# Fitting a nanobody to a YbjN domain-containing protein

How do you cover a surface that mixes exposed hydrocarbon with charged side chains? Burying the greasy parts pays, but any charge buried with them loses water and needs a polar partner in return. That is the problem posed by this site on a YbjN domain-containing protein from Candidatus Thorarchaeota, where valines and a tryptophan lie among acidic and basic residues.

Target sequence: MSKLDDIAALLDEIEIIYTREEAGLLMVWDTAQFDDLKVLILASPDENWIFITALFTKFSKIPQEEQHKLMYDMLVSSWKVNGVKFVITKDDYISVTAETNDTDLTGEELRTLIDNTVGACDVLATFTPGYGD

Starting nanobody (VHH): EVQLVESGGGVVQPGGSLRLSCAASGSISGAIIMAWYRQAPGKQRELVALILSNGFAVSADSVKGRFTISRVNAKDTVYLQMNSLRPEDTALYYCYMLSMSRRPSLQYWGQGTLVTVSS

In silico complex, binder last:
Amino acid sequence: MSKLDDIAALLDEIEIIYTREEAGLLMVWDTAQFDDLKVLILASPDENWIFITALFTKFSKIPQEEQHKLMYDMLVSSWKVNGVKFVITKDDYISVTAETNDTDLTGEELRTLIDNTVGACDVLATFTPGYGD
Amino acid sequence: EVQLVESGGGVVQPGGSLRLSCAASGSISGAIIMAWYRQAPGKQRELVALILSNGFAVSADSVKGRFTISRVNAKDTVYLQMNSLRPEDTALYYCYMLSMSRRPSLQYWGQGTLVTVSS
């Protein structure tokens, strides 16, 4: 059984709108900081983990004199925001990611992970004015 | 539908303090984000501060250390404590709520409360 099929059933239960993409399950959110914020749910290749993730601009596009402060703010925020990490991916993308390997995940627990991810995106936008749009 | 009503704006001298309140007509306990935005004449609306459901808050660099956002879910109210006010803080201040529901997220804006900082 596909892990993403299980997650899709949970999204249906909690009435969150998504679309199936080849890579995963796509949700689109509007916030004060983002129009059409894309949040993707992915499964690990071994199907043991799911990731709820949003990608932003590439880290290399941040002015060099701002990079140190941005990295510091991301690390502090990873400590303070529940269940979410602020990262730079191997492809150089600034990203917000929640993850779980819970085999008994409920719809409410899934909603909490999604809420934390969306909220963290607006937090990230405060560190990167003009790059989150 | 939730209504947000701001209060507490007014005229204050530089260096002074004000406390803004935002009263919601419905529960804010499920709100992903409560925030304050401001818009000065001829300028675009900008974030002042936001607060997550777990109480974590961030402020724009221009107000960091001077303004503090807080939320009291039991009162369905969000506050902005504004200290060491400067003339450039003069603006219309808007309360914002991002809510989760069974459907796609809903955004709510208040009508604003005016803060004027003048010598």

Numbering runs sequentially along each chain, with no antibody scheme applied. All structures and binding outcomes here come from computation, and none has been measured. Each step is compared with the baseline, meaning the best design so far.

## L50Y and L52R

With L50Y and L52R in CDR2, computed binding goes down sharply. In the baseline, binder Leu50 rests against target Asp122, while Leu52 covers the target's Val81, Gly119 and Val123. The variant has no reliable pose. Putting a charge on that nonpolar patch could be costly, as could crowding it with a ring, but this step cannot separate the two. Both leucines stay.

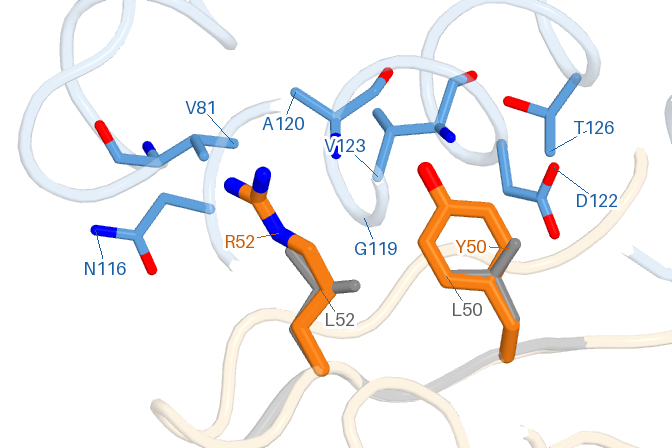
L50Y and L52R laid onto the earlier pose near target Val81, Gly119, Asp122 and Val123, with old side chains gray, new ones orange and target residues blue. Only one of the repeated predictions is pictured each time, with dashes for its possible hydrogen bonds; the text goes by what most predictions agree on, which may be fewer bonds.

## M100R and R102N

The CDR3 pair M100R and R102N is computed to be favorable. Binder Met100 lies against target Trp29, Arg111 and Asp115, and binder Arg102 forms a salt bridge with target Glu15. Afterward, Arg100 only grazes the target's Trp29 and Asp115, and Asn102 brushes its Glu15, Ile16 and Trp29. These lighter contacts do not explain the gain, although arginine may suit the nearby acid. Both substitutions enter the baseline.

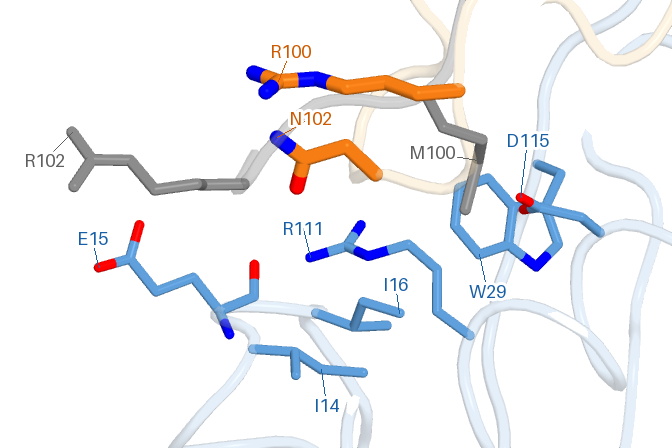
M100R and R102N beside target Glu15, Ile16, Trp29, Arg111 and Asp115.

## Y96W

Y96W, at the base of CDR3, sends computed binding far down. The binder's tyrosine touches target Ala32 and hydrogen-bonds to its backbone. Tryptophan contacts target Thr31 and Ala32 but lacks that bond. Binder Gln107 also loses its hold on this loop, while binder Tyr37 trades a hydrogen bond with target Gln33 for one with the Ala32 backbone. The larger ring seems to upset a fitted polar network, so Tyr96 remains.

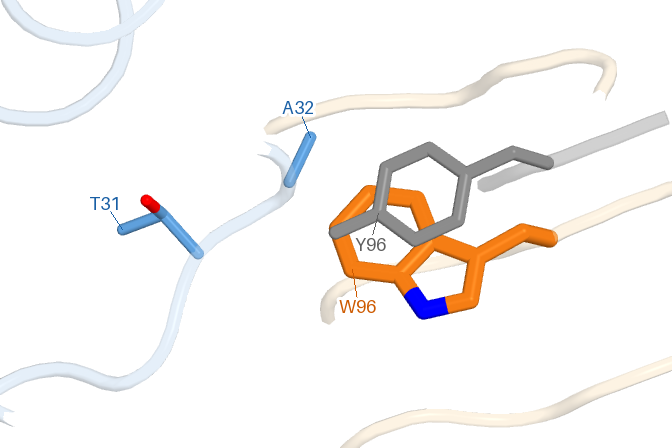
Y96W next to target Thr31 and Ala32.

## P104Y and S105R

Combining P104Y and S105R in CDR3 is computed to be strongly unfavorable. Binder Pro104 has no consistent partner, and tyrosine only skims target Glu15 and Ile17. Binder Ser105 hydrogen-bonds to the backbone of target Asp30, whereas arginine leans on target Trp29. Losing that bond, or the proline's restraint on the loop, may outweigh the new contacts. Neither substitution is kept.

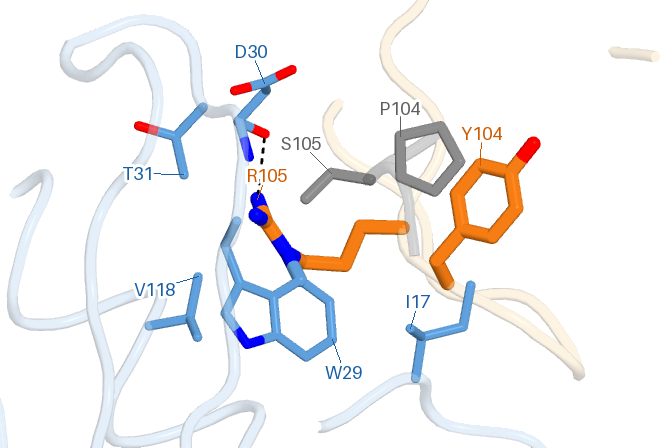
P104Y and S105R with target Ile17, Trp29, Asp30 and Thr31.

## I32K and N54Q

When I32K in CDR1 joins N54Q in CDR2, computed binding goes down. Lysine keeps the isoleucine's contact with target Asp115 and adds a salt bridge. Glutamine replaces the asparagine's hydrogen bond to target Asn82 with bonds to that residue's backbone and to target Asn116.

Despite these and other gains, binder Ile33 leaves target Gly119, and binder Tyr96 loses its bond to target Ala32. The new polar pairs may not repay those losses and the cost of shedding water. The baseline stands.

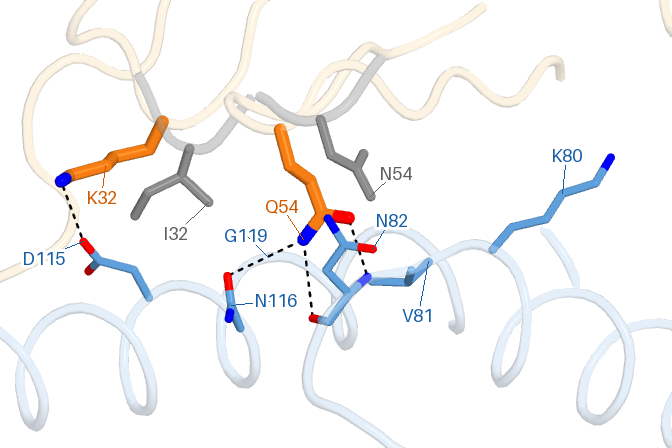
I32K and N54Q near target Val81, Asn82, Asp115 and Asn116.

## S101D and Q107W

S101D with Q107W, both in CDR3, brings computed binding down steeply. Binder Ser101 lightly touches target Trp29 and Arg111, while binder Gln107 sits against target Thr31 and bonds to the Ala32 backbone. The variant cannot be placed with confidence and is dropped. Losing the glutamine's amide is a plausible cause, though the added acid could also contribute.

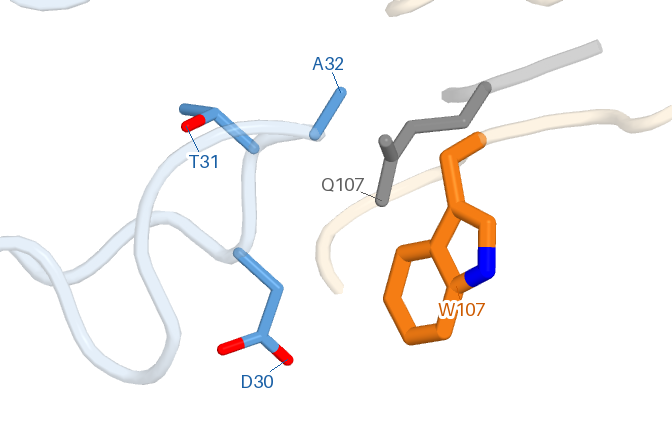
Q107W beside target Asp30, Thr31 and Ala32.

## S101R and S105L

Replacing two CDR3 serines through S101R and S105L is computed to be unfavorable. Neither new side chain finds a lasting partner. The binder gives up light contact with target Trp29 and Arg111, along with the bond from its Ser105 to the target's Asp30 backbone, apparently for nothing in return. The baseline is unchanged.

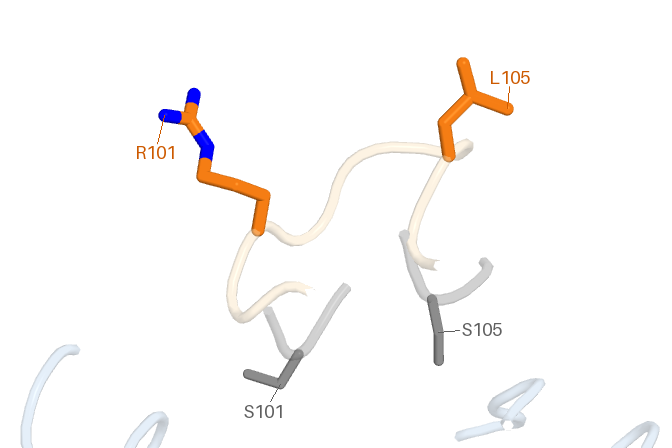
S101R and S105L with the old binder laid onto the new pose and no target residue close enough to draw.

## S101M and R103W

After S101M and R103W in CDR3, computed binding goes down. Methionine makes only glancing contact with target Trp29. Tryptophan keeps the arginine's contact with target Ile17 and extends to Val28, and binder Asn102 settles against target Glu15. Nothing in these contacts clearly accounts for the decline, and the pair is set aside.

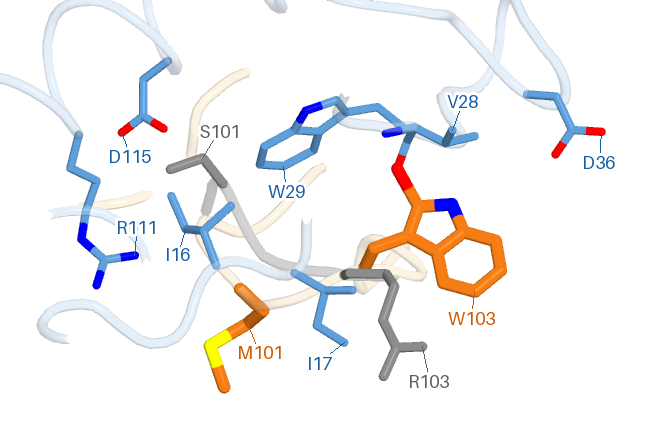
S101M and R103W near target Ile17, Val28, Trp29 and Arg111.

## L50F

On its own, L50F in CDR2 is computed to be highly unfavorable. Binder Leu50 meets a target helix at Asp122, and phenylalanine leaves no dependable pose. Both residues are hydrophobic, so shape is the likelier problem: a rigid ring may not fit where a branched chain does. That reading also fits the earlier variant containing L50Y. Leucine is retained.

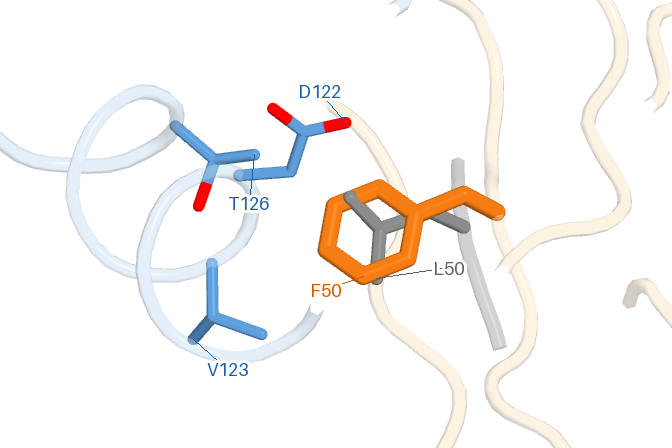
L50F beside target Asp122, Val123 and Thr126.

## I32R and Q107Y

Pairing I32R in CDR1 with Q107Y in CDR3 drives computed binding far down. The baseline's Ile32 touches target Asp115, and its Gln107 holds target Thr31 and Ala32. With no trustworthy pose, the new contacts are unknown. The result echoes earlier losses involving a cation at binder position 32 or a ring at 107, but neither change is isolated. Both are discarded.

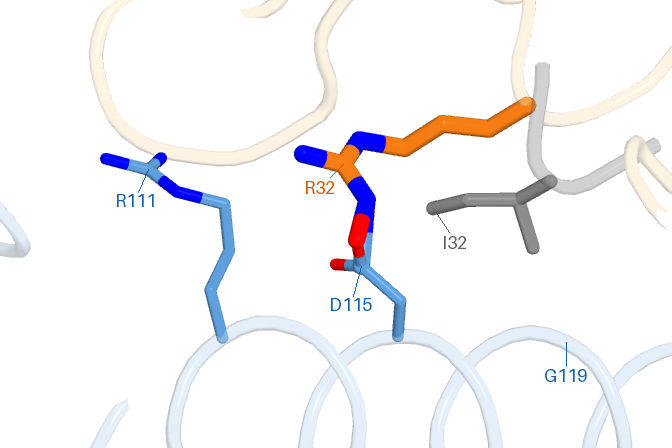
I32R near target Arg111, Asp115 and Gly119.

## L52Y and S101Q

L52Y in CDR2 and S101Q in CDR3 leave computed binding about level. Tyrosine covers the same target residues as leucine, namely Val81, Gly119 and Val123, and glutamine just reaches target Trp29. Binder Gln107 gains a bond to the target's Asp30 backbone. Position 52 appears to accept a ring that preserves the nonpolar contact, but the pair is not carried forward.

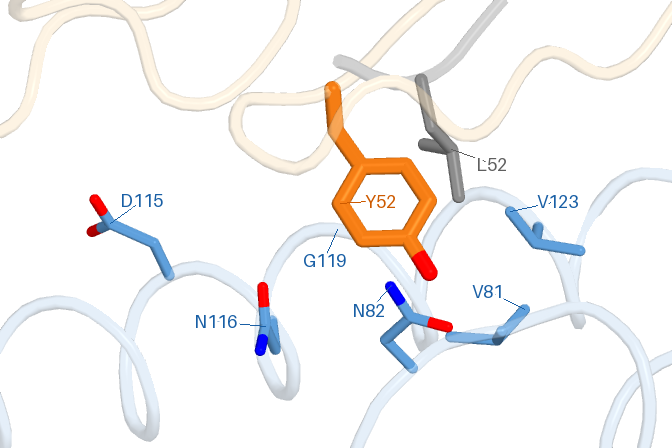
L52Y with target Val81, Gly119 and Val123.

## R103L

With R103L in CDR3, computed binding is essentially unchanged. Leucine lies against target Ile17 just as arginine does, while binder Val58 slips off target Val123. The Ile17 contact probably uses the arginine's hydrocarbon stem, with little need for its charge. The baseline keeps Arg103.

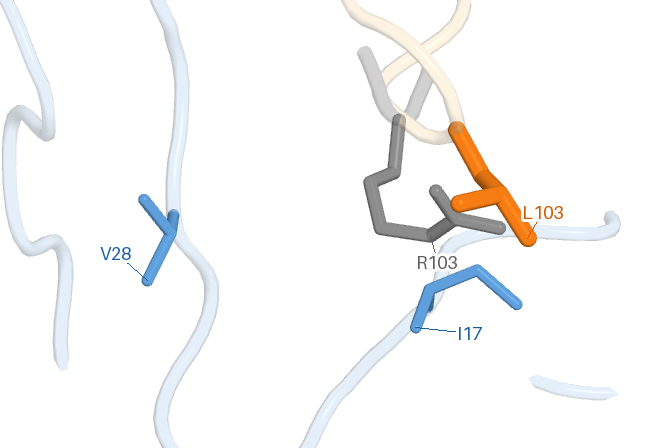
R103L next to target Ile17 and Val28.

## R100Y and Q107Y

Together in CDR3, R100Y and Q107Y are computed to be very unfavorable. They replace binder Arg100, which grazes target Trp29 and Asp115, and binder Gln107, which bonds to the target's Ala32 backbone. No convincing pose emerges, and the baseline holds. Every variant with an aromatic residue at 107 fares this way, which casts suspicion on that change, although each carries a second substitution.

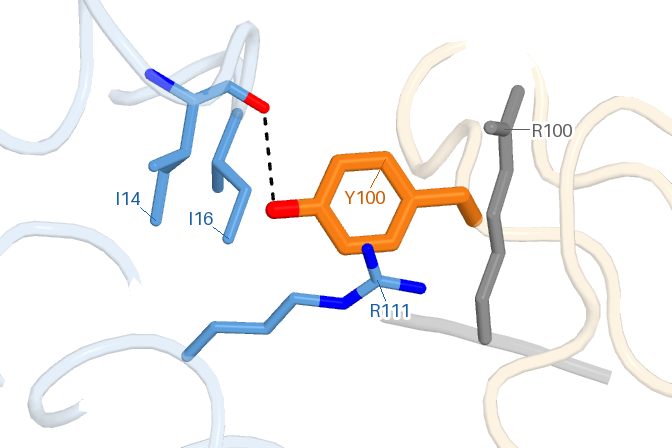
R100Y near target Ile14, Ile16 and Arg111.

## R100H

R100H alone makes little difference to computed binding. Histidine keeps this CDR3 position's faint contact with target Asp115 and loses the one with Trp29. Elsewhere, binder Asp61 gains a salt bridge to target Lys69, while binder Phe56 and Val58 leave target Val123. Such changes may offset each other, and a full positive charge at 100 seems dispensable in this baseline. Arginine stays.

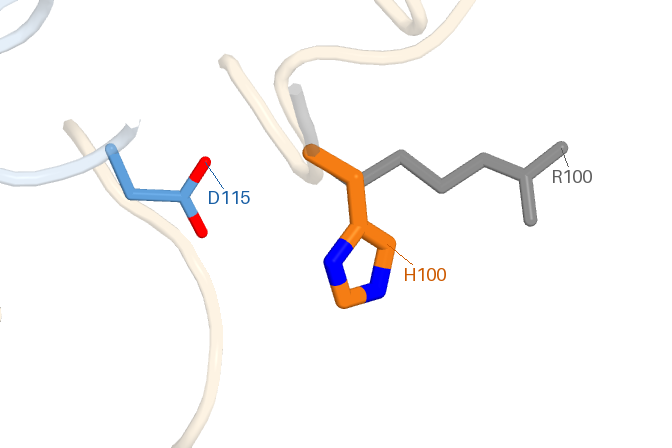
R100H beside target Asp115.

## F56Y and S101T

With F56Y in CDR2 and S101T in CDR3, computed binding goes up. Tyrosine preserves the phenylalanine's contacts with target Lys80, Val81 and Val123 and adds a hydrogen bond to target Ser77. Threonine, like serine, only brushes target Trp29. Binder Asp61 also pairs with target Lys69, and binder Gln107 bonds to the target's Asp30 backbone.

Adding a partnered hydroxyl to an already seated ring is an attractive explanation, but the threonine may contribute too. Both join the baseline.

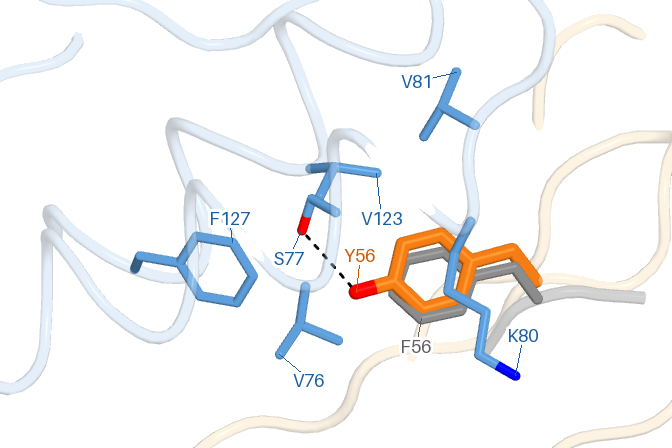
F56Y among target Ser77, Lys80, Val81 and Val123.

## I33Y

The CDR1 substitution I33Y is computed to be favorable. Isoleucine touches target Gly119 and Asp122 but offers the carboxylate no polar partner. Tyrosine both rests against Asp122 and hydrogen-bonds to it.

Binder Thr101 also closes on target Trp29 and gains a backbone hydrogen bond to target Arg111, while binder Ile32 and Leu50 shed some contacts. The benefit may therefore combine a better-satisfied acid with a better-seated CDR3. Tyr33 is carried forward.

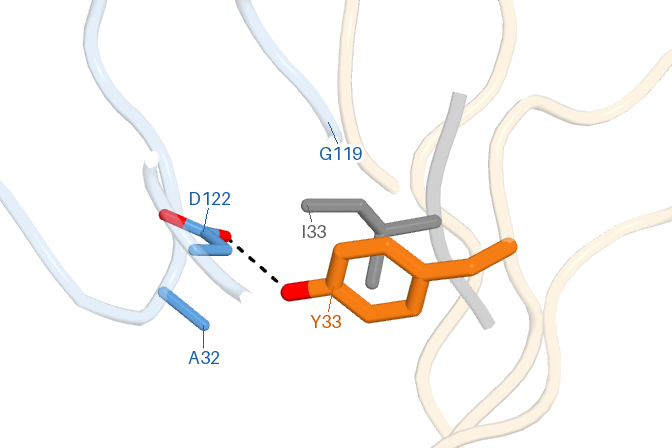
I33Y with target Ala32, Gly119 and Asp122.

## Y33K and T101K

Introducing Y33K in CDR1 and T101K in CDR3 takes computed binding down. Binder Lys33 forms a salt bridge with target Asp122 in place of the tyrosine's hydrogen bond. Binder Thr101 nestles against target Trp29, Ile114 and Asp115, with hydrogen bonds to Arg111 and Asp115, whereas Lys101 merely skims Trp29. The pose shifts, and binder Leu47 and Leu52 lose target Thr126 and Val81, respectively. The new ion pair apparently cannot make up for the lost fit, so neither lysine is kept.

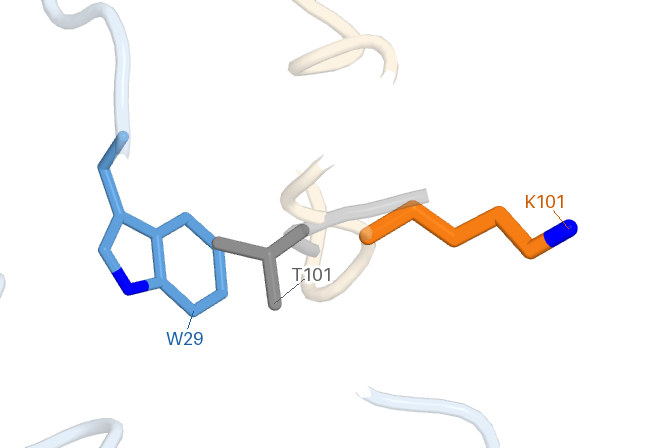
T101K near target Trp29, with the old binder laid onto the new pose.

## The design with I33Y, F56Y, M100R, S101T and R102N

The best design overall is: EVQLVESGGGVVQPGGSLRLSCAASGSISGAIYMAWYRQAPGKQRELVALILSNGYAVSADSVKGRFTISRVNAKDTVYLQMNSLRPEDTALYYCYMLSRTNRPSLQYWGQGTLVTVSS

Its computed binding is far above that of the starting nanobody, and its interface is predicted with confidence. In this model, binder Arg100 forms salt bridges with target Glu108 and Asp115, although it also lies near the like-charged target Arg111.

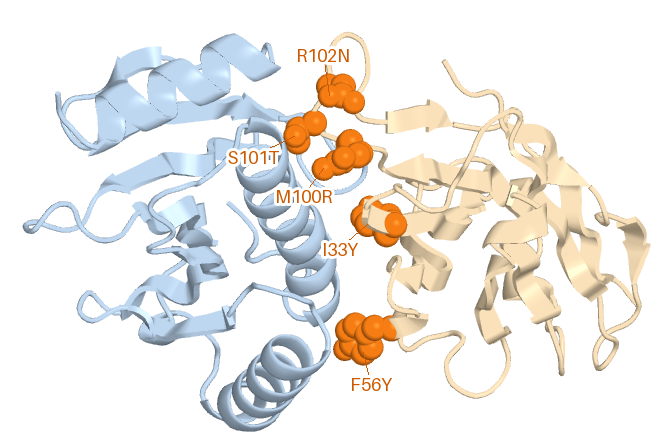
The whole final complex, with the target pale blue, the binder pale orange and side chains that differ from the start as orange spheres.

## What this target wants from a binder

Along the target's helices, the predictions favor neutral side chains that combine close contact with hydrogen bonding. Binder Tyr33 against target Asp122 is the clearest case. Binder Tyr56 at target Ser77 and a compact Thr101 by target Trp29 and Asp115 follow the same pattern, though they are introduced together.

The target's Val81 and Val123 patch suits nonpolar cover, with leucine at binder position 50 and either leucine or tyrosine at 52. At the target's Thr31 and Ala32 loop, the models favor keeping binder Tyr96 and Gln107, whose side chains bond to its backbone. Binder positions 100 and 103 look more permissive, accepting histidine and leucine, respectively, where tested.

The predictions argue directly against phenylalanine at 50 and tryptophan at 96. From paired substitutions only, they also discourage rings at 107, large replacements for Ser105, and cations at 32, 33, 52 or 101. Despite the site's acids, an added salt bridge does not ensure better computed binding, and the favored designs supply polar partners while preserving the existing fit.